The target was a PIN domain-containing protein from Actinomycetes: MSGTLVLDCEGMSGLVRRSPDITEWLAAAEAEDVRVVISSVTLVEARDPKVNQARFDYAVSRVNVIPPTEAIARRASRLLAGAGLHGHKYALDAIVAATALASPAPATVLTSDPEDLLMLCGPGVRIVKV

The starting binder was an antibody Fv: VH: EVQLVQSGAEVKKPGESLKISCKGSGYTSTPDIIGWVRQMPGKGLEWMGIILIATSSARYSPSFQGQVTISADKSITTAYLQWSSLKASDTAMYYCARVNTESPVWYFDLWGQGTLVTVSS VL: DIVMTQTPLSSPVTLGQPASISCRSSQSLTWAGFATYLSWLQQRPGQPPRLLIYEASNRASGVPDRFSGSGAGTDFTLKISRVEAEDVGVYYCMQDLQYPFTFGGGTKVEIK

The predicted pose of the binder on its target:
Amino acid sequence: MSGTLVLDCEGMSGLVRRSPDITEWLAAAEAEDVRVVISSVTLVEARDPKVNQARFDYAVSRVNVIPPTEAIARRASRLLAGAGLHGHKYALDAIVAATALASPAPATVLTSDPEDLLMLCGPGVRIVKV
Amino acid sequence: EVQLVQSGAEVKKPGESLKISCKGSGYTSTPDIIGWVRQMPGKGLEWMGIILIATSSARYSPSFQGQVTISADKSITTAYLQWSSLKASDTAMYYCARVNTESPVWYFDLWGQGTLVTVSS
Amino acid sequence: DIVMTQTPLSSPVTLGQPASISCRSSQSLTWAGFATYLSWLQQRPGQPPRLLIYEASNRASGVPDRFSGSGAGTDFTLKISRVEAEDVGVYYCMQDLQYPFTFGGGTKVEIK
Repeated sequence: MSGTLVLDCEGMSGLVRRSPDITEWLAAAEAEDVRVVISSVTLVEARDPKVNQARFDYAVSRVNVIPPTEAIARRASRLLAGAGLHGHKYALDAIVAATALASPAPATVLTSDPEDLLMLCGPGVRIVKV
Repeated sequence: EVQLVQSGAEVKKPGESLKISCKGSGYTSTPDIIGWVRQMPGKGLEWMGIILIATSSARYSPSFQGQVTISADKSITTAYLQWSSLKASDTAMYYCARVNTESPVWYFDLWGQGTLVTVSS
Repeated sequence: DIVMTQTPLSSPVTLGQPASISCRSSQSLTWAGFATYLSWLQQRPGQPPRLLIYEASNRASGVPDRFSGSGAGTDFTLKISRVEAEDVGVYYCMQDLQYPFTFGGGTKVEIK
């Protein structure tokens, strides 16, 4: 594996809807054997009831789903504290950040909100706006 | 106008401590990432580490891990590079540089003027 | 660590003539087919480094159009189409794909 591509909720939603940007990122990652990852909490956050189950399941089959272990959750909590962000509002972003930081480098997160993810990940992960 | 202003040149003896600074001005947005680069006399550039000022989250080159401390004070937009016990081999020019993060590709788009550190017996 | 190898070490050039500087990385800097994690810096005598090129080919603000960057993968080139007296200095390539960030050894451009 030559590093990790992490999708947040918006990245995963784009995969489900076949957004051109996300589709290109996944195709390139697959061609270069880059591991594509989501947190399992993203399965909950990214579910759009207007999208049929088979389409959602196909999108999920293209990524590696990582559960939030206690270690990841504790790290996410520390990231929130360090960034001065309220967990109630930013908990899922913090879990995505902790998942990315625990992933094999180089790690890149695809997100619609690069500022929040950069504050949470710090300099350890690259952030791409999608 | 965005600038990075570094503290002045230092002449020190081995074993002494030192903390040099890199102050940013003219910033209108966050977050800011500052990198530290060493240039030994007559030599090329070496990356020492980087820090996100807003959170003090830092990453070090393995060659410098445990040898220096990179820190920040976000209230004055300042990054620091610190030695607890200087060696003669620390004699070098030290630059700070801002990382542009608007792209997934990071590059040093603004450089401080440099701080010359001379460590001699 | 990604090793960055620059050639030549020294490039004496007649004013108004072109210069070409090569940088080779020990592994591909083009990740996921989209991004190329390479920049070029200029360091004039007695001055701090200055950004010239980012993402292999994009000129930084204020850099004259006689500077151009090209390449992908492991092989990159910086060209100066018509060298001027102010272009004297040392040029470095740098990769930011993975930690530790690494620089090439530098290429000295000088007027002969």

Let's begin with the site. Binder residues carry a VH or VL label, unlabelled residues belong to the target, and numbering runs sequentially along each chain. VH lay mainly against the stretch from E115 to V128. VL shared P123 and R126 with it, and also reached V34, P106 and the helix bearing W25 and A28. Every structure and every effect on binding here was a computational prediction, not a measurement.

## Candidate 1

First came two VH changes, R to K at position 59 and P to G at position 104. The arginine had touched P123, while the proline had rested on V128 and made a backbone hydrogen bond to R126.

This candidate was predicted to fall far short of its parent, meaning the best design so far. No reliable pose emerged. Glycine may have loosened CDR-H3, though neither change was tested alone.

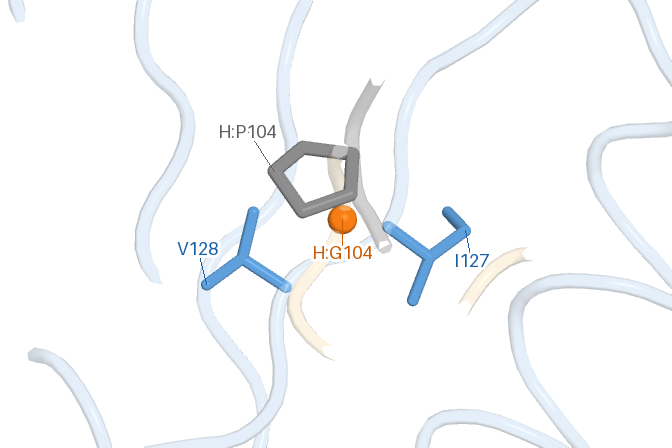
VH P to G at position 104 is shown near I127 and V128, with the old side chain gray, the new orange and target residues blue. In every panel, a dashed line is a polar contact in that particular model; the text goes by what most predictions agree on, which may be fewer bonds.

## Candidate 2

Next were S to D at VH position 57 and A to L at VL position 32. The serine had only grazed G122 and P123, and the alanine A28 and E32.

The computed verdict was greatly improved binding, and this became the parent. VH D57 settled against P123. VL L32 packed among W25, A28, A29 and V34, with a backbone hydrogen bond to E32. Covering that nonpolar patch plausibly helped, although both changes may have contributed.

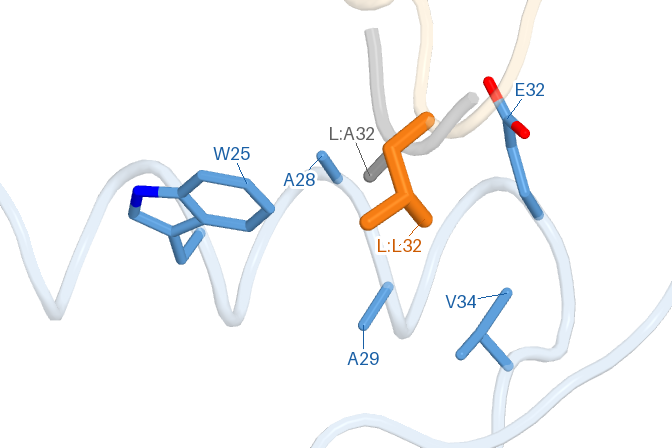
VL A to L at position 32 appears with W25, A28, A29, E32 and V34.

## Candidate 3

The same sites changed again: D to T at VH position 57, against P123, and L to W at VL position 32, on the W25 patch.

Expected binding was much weaker than the parent's. The complex could not be modelled with confidence, but tryptophan may have been too bulky there.

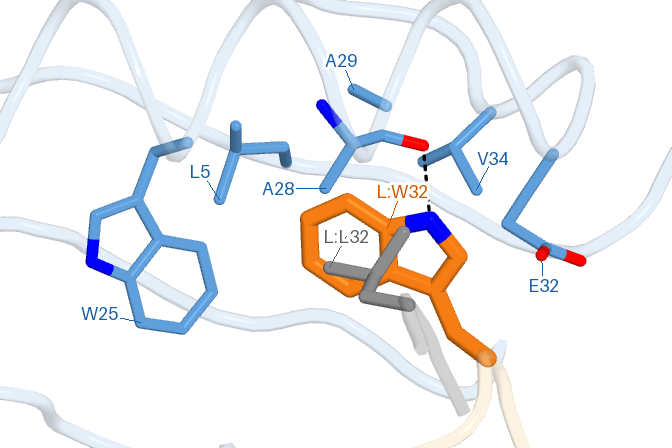
VL L to W at position 32 appears with W25, A28, A29 and V34.

## Candidate 4

Here VH took I to L at position 50, which had touched P123, and P to Y at position 104, which had held R126 and V128.

Relative to the parent, this made a far poorer predicted binder. With no trustworthy pose, altered packing at P123 and lost loop rigidity both remained possible causes.

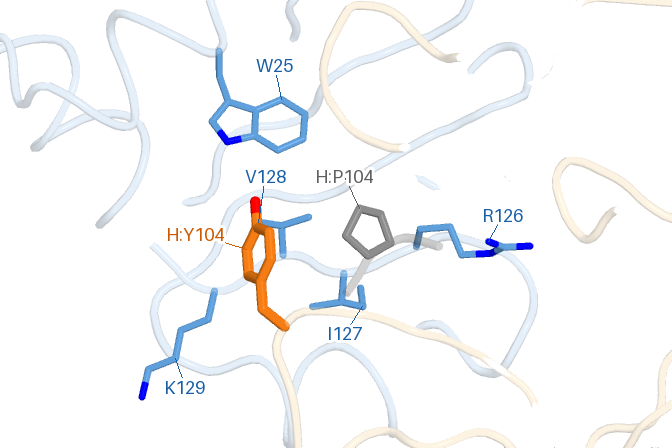
VH P to Y at position 104 is overlaid on the parent's pose near W25, R126 and V128.

## Candidate 5

VL received Q to F at position 27, W to Q at position 31 and Y to M at position 99. The glutamine had brushed M1, the tryptophan had covered G3, V34, P106 and T108, and the tyrosine had hydrogen-bonded to the P123 backbone.

The changes were predicted to strongly disfavor complex formation. The binder's placement was uncertain, but losing two aromatic contact residues probably hurt.

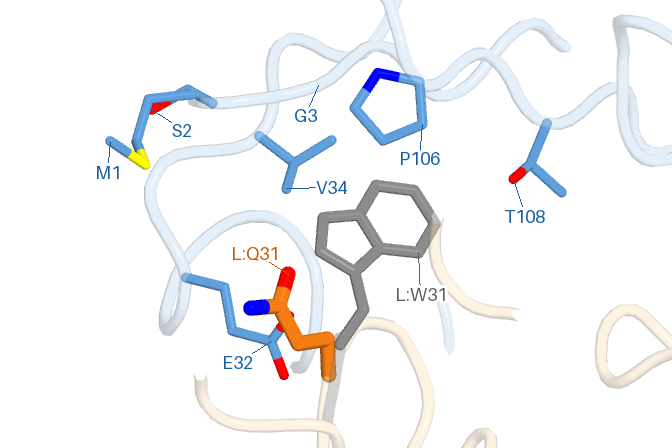
VL W to Q at position 31 appears with G3, V34, P106 and T108.

## Candidate 6

Back in VH, P to L at position 31 accompanied D to N at position 57. The proline had lain on L118 and M119, the aspartate on P123.

This binder outperformed the parent in the predictions and replaced it. VH L31 additionally reached E115, VH N57 added G122, and the unchanged VH L52 now met L118 and G122. Broader packing may explain the joint gain.

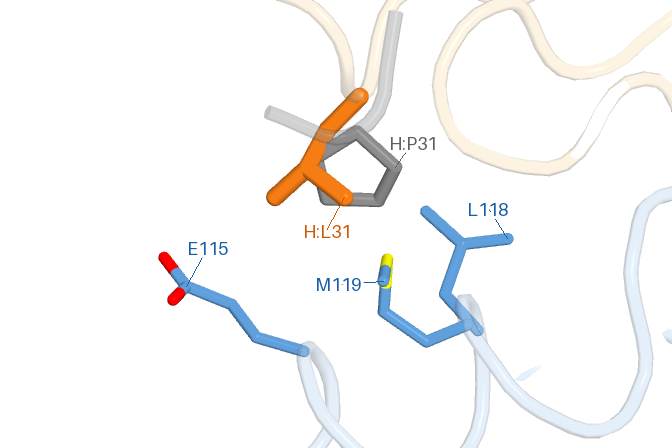
VH P to L at position 31 appears with E115, L118 and M119.

## Candidate 7

Two VL leucines changed: L to K at position 32, on the W25 patch, and L to Y at position 97, against M1 and P106.

The computed verdict was sharply reduced binding, with no dependable pose. Burying a charge on a nonpolar patch could have been costly, as could tyrosine's bulk.

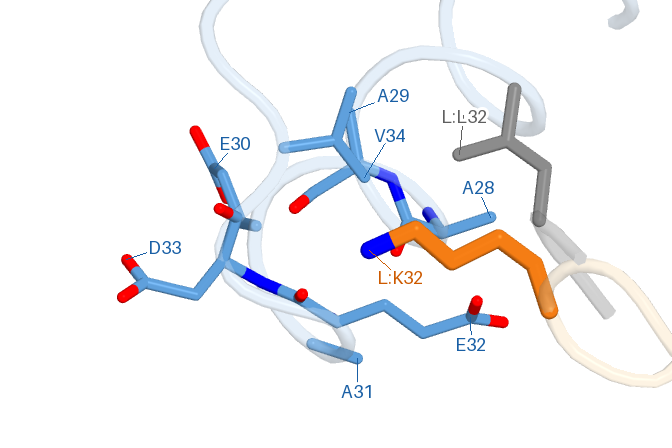
VL L to K at position 32 is overlaid on the parent's pose near A28, A29, E32 and V34.

## Candidate 8

This candidate combined I to E at VH position 33, N to W at VH position 57 and D to F at VL position 96. Both VH residues had touched P123, and the aspartate had formed a salt bridge and a backbone hydrogen bond with R126.

Binding was expected to be far weaker than the parent's. No clear pose resulted, though charge at VH 33 or bulk at VH 57 might have disturbed the fit around P123.

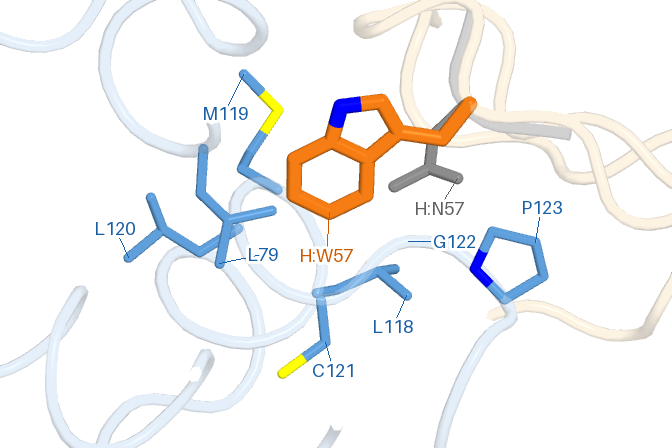
VH N to W at position 57 is overlaid on the parent's pose near M119, G122 and P123.

## Candidate 9

Then came I to L at VH position 33, A to L at VL position 35 and D to T at VL position 96. The isoleucine had touched P123, the alanine had lacked a steady contact, and the aspartate had paired with R126.

Together they made a better predicted binder, which became the parent. VH L33 kept P123, VL L35 reached W25, and VL T96 retained the backbone bond to R126. Added nonpolar contact perhaps outweighed losing the salt bridge and the CDR-L1 backbone bonds to E32.

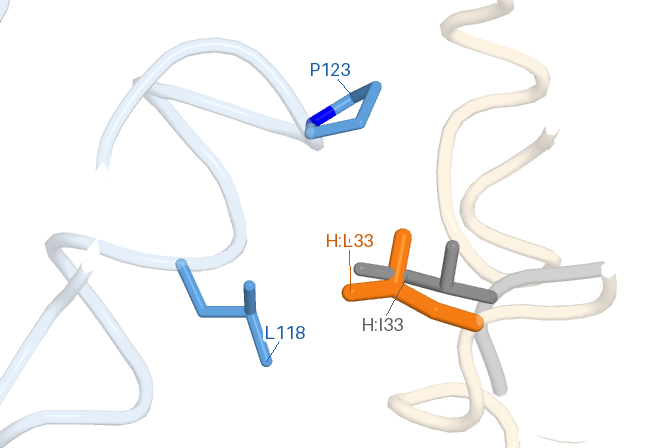
VH I to L at position 33 appears with L118 and P123.

## Candidate 10

In VL, Y to R at position 37 joined Y to N at position 99. The first tyrosine had skimmed R126, and the second had packed against P123 and hydrogen-bonded to its backbone.

As modelled, the pair heavily disfavored complex formation. VL R37 pressed against the likewise positive R126, while VL N99 held no steady contact. Repulsion and lost packing were both plausible causes.

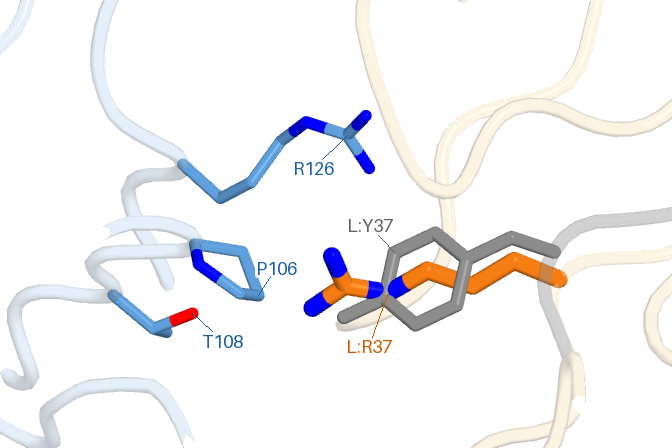
VL Y to R at position 37 appears with P106, T108 and R126.

## Candidate 11

Now consider W to Y at VH position 106 and Y to F at VL position 99. Both old rings had touched P123, and the tryptophan also R126.

This binder was predicted to perform like the parent, which was kept. VL F99 packed against P123 and G124 without the hydrogen bond to the P123 backbone, while VH Y106 gained one, possibly compensating.

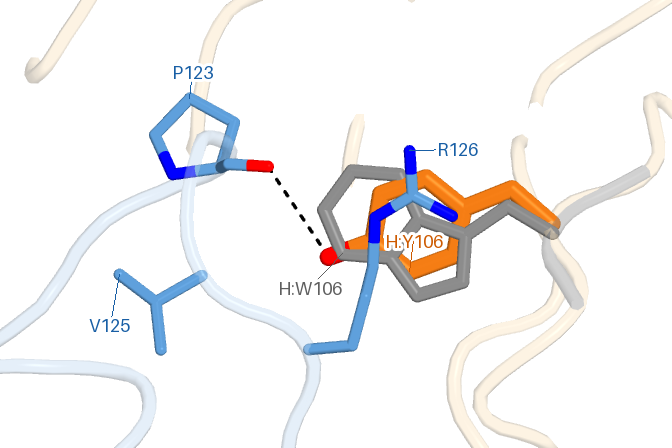
VH W to Y at position 106 appears with P123, V125 and R126.

## Candidate 12

VH took L to K at position 31 and P to Y at position 104. The leucine had covered E115, L118 and M119, the proline R126 and V128.

The computed verdict was reduced binding. VH K31 gained a salt bridge with E115 but left L118, and VH Y104 reached W25 but lost the backbone bond to R126. The new contacts apparently did not repay the losses.

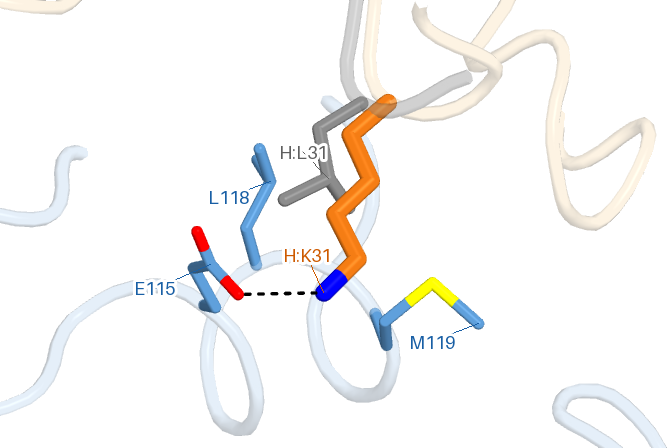
VH L to K at position 31 appears with E115, L118 and M119.

## Candidate 13

Here R to G at VH position 59 came with G to R at VL position 33. The old arginine had leaned on P123, and the old glycine had scarcely met E32.

Expected binding was on par with the parent, which stayed. VL R33 formed salt bridges with D21 and E24, but VH G59 barely reached P123, and VL W31 and VL F34 shed some packing. These effects may have cancelled.

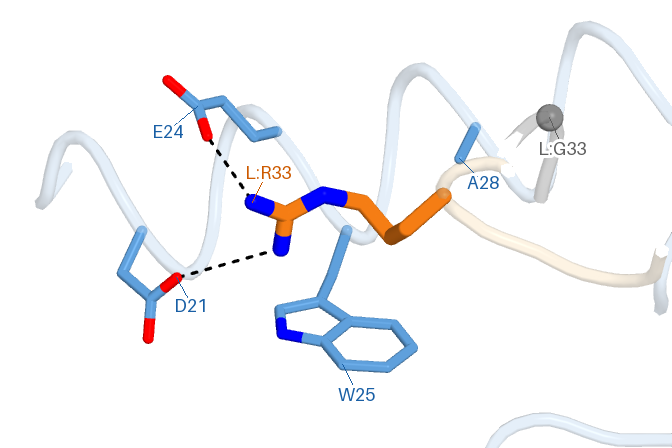
VL G to R at position 33 appears with D21, E24, W25 and A28, with the parent overlaid on the new pose.

## Candidate 14

VL received L to N at position 32, on the W25 patch, and F to Y at position 101, which had grazed R126.

Relative to the parent, this made a much poorer predicted binder. The pose was unresolved, but polar asparagine probably suited the patch less than leucine.

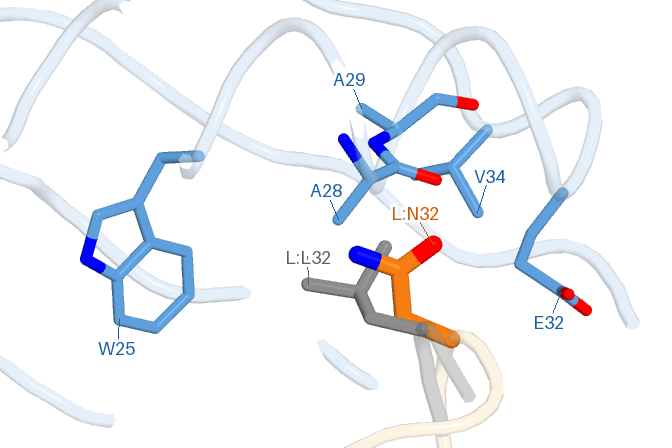
VL L to N at position 32 is overlaid on the parent's pose near W25, A28, A29 and V34.

## Candidate 15

The changes were N to S at VH position 57, W to H at VH position 106 and W to F at VL position 31. The VH residues had flanked P123, while VL W31 had hydrogen-bonded to the S2 backbone and covered G3, T4, V34, P106 and T108.

This combination was predicted to disfavor complex formation. VH S57 only skimmed G122 and P123, VH H106 lost P123, and VL F31 kept just V34 and P106. The smaller side chains presumably covered too little.

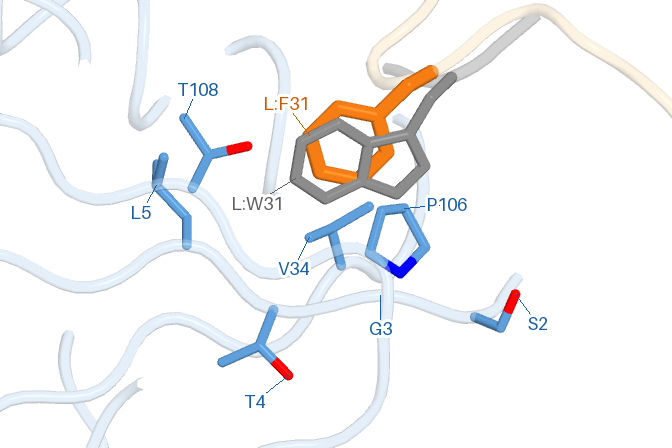
VL W to F at position 31 appears with S2, T4, V34, P106 and T108.

## Candidate 16

In VH, L to A at position 31 accompanied T to H at position 101. The leucine had spanned E115, L118 and M119, and the threonine had brushed I127.

This binder performed like the parent in the predictions and was not carried forward. Both new residues made only glancing contact, so the contacts did not explain why losing the leucine was tolerated.

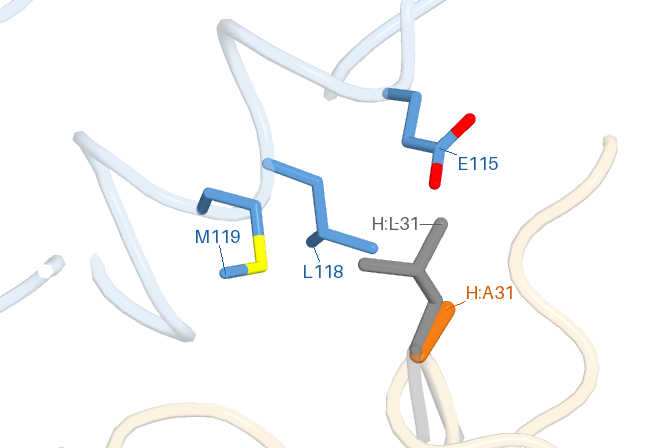
VH L to A at position 31 appears with E115, L118 and M119.

## What the predictions favored

The best design overall was candidate 9, predicted to bind far better than the start: VH: EVQLVQSGAEVKKPGESLKISCKGSGYTSTLDLIGWVRQMPGKGLEWMGIILIATSNARYSPSFQGQVTISADKSITTAYLQWSSLKASDTAMYYCARVNTESPVWYFDLWGQGTLVTVSS VL: DIVMTQTPLSSPVTLGQPASISCRSSQSLTWLGFLTYLSWLQQRPGQPPRLLIYEASNRASGVPDRFSGSGAGTDFTLKISRVEAEDVGVYYCMQTLQYPFTFGGGTKVEIK

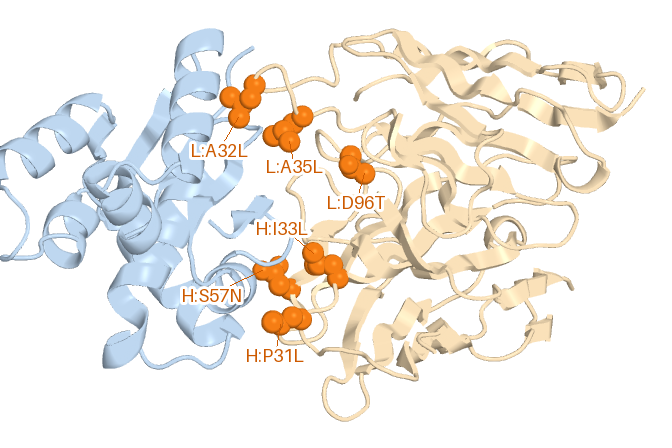
The whole final complex is shown with the target pale blue, the binder pale orange and side chains differing from the start as orange spheres.

It differed from the start in carrying VH L31, VH L33, VH N57, VL L32, VL L35 and VL T96. Changes always came in groups, so the lessons for single positions are inferences.

So what did this target want? The predictions favored a nonpolar CDR-L1, with tryptophan at VL 31 spanning V34, P106 and T108, and VL L32, VL F34 and VL L35 covering W25. Around P123 they favored aliphatic residues such as VH L33 and VH I50, asparagine at VH 57, and large aromatic rings at VH 106 and VL 99. R126 was held by backbone hydrogen bonds from VH P104 and VL T96. VH 31 and VH 59 appeared more forgiving.

Salt bridges did not reliably improve predicted binding. The changes to avoid, judging by the candidates that carried them, were polar, charged or oversized residues at VL 32, smaller ones at VL 31, replacement of VH P104, loss of the ring at VL 99, and positive charge beside R126.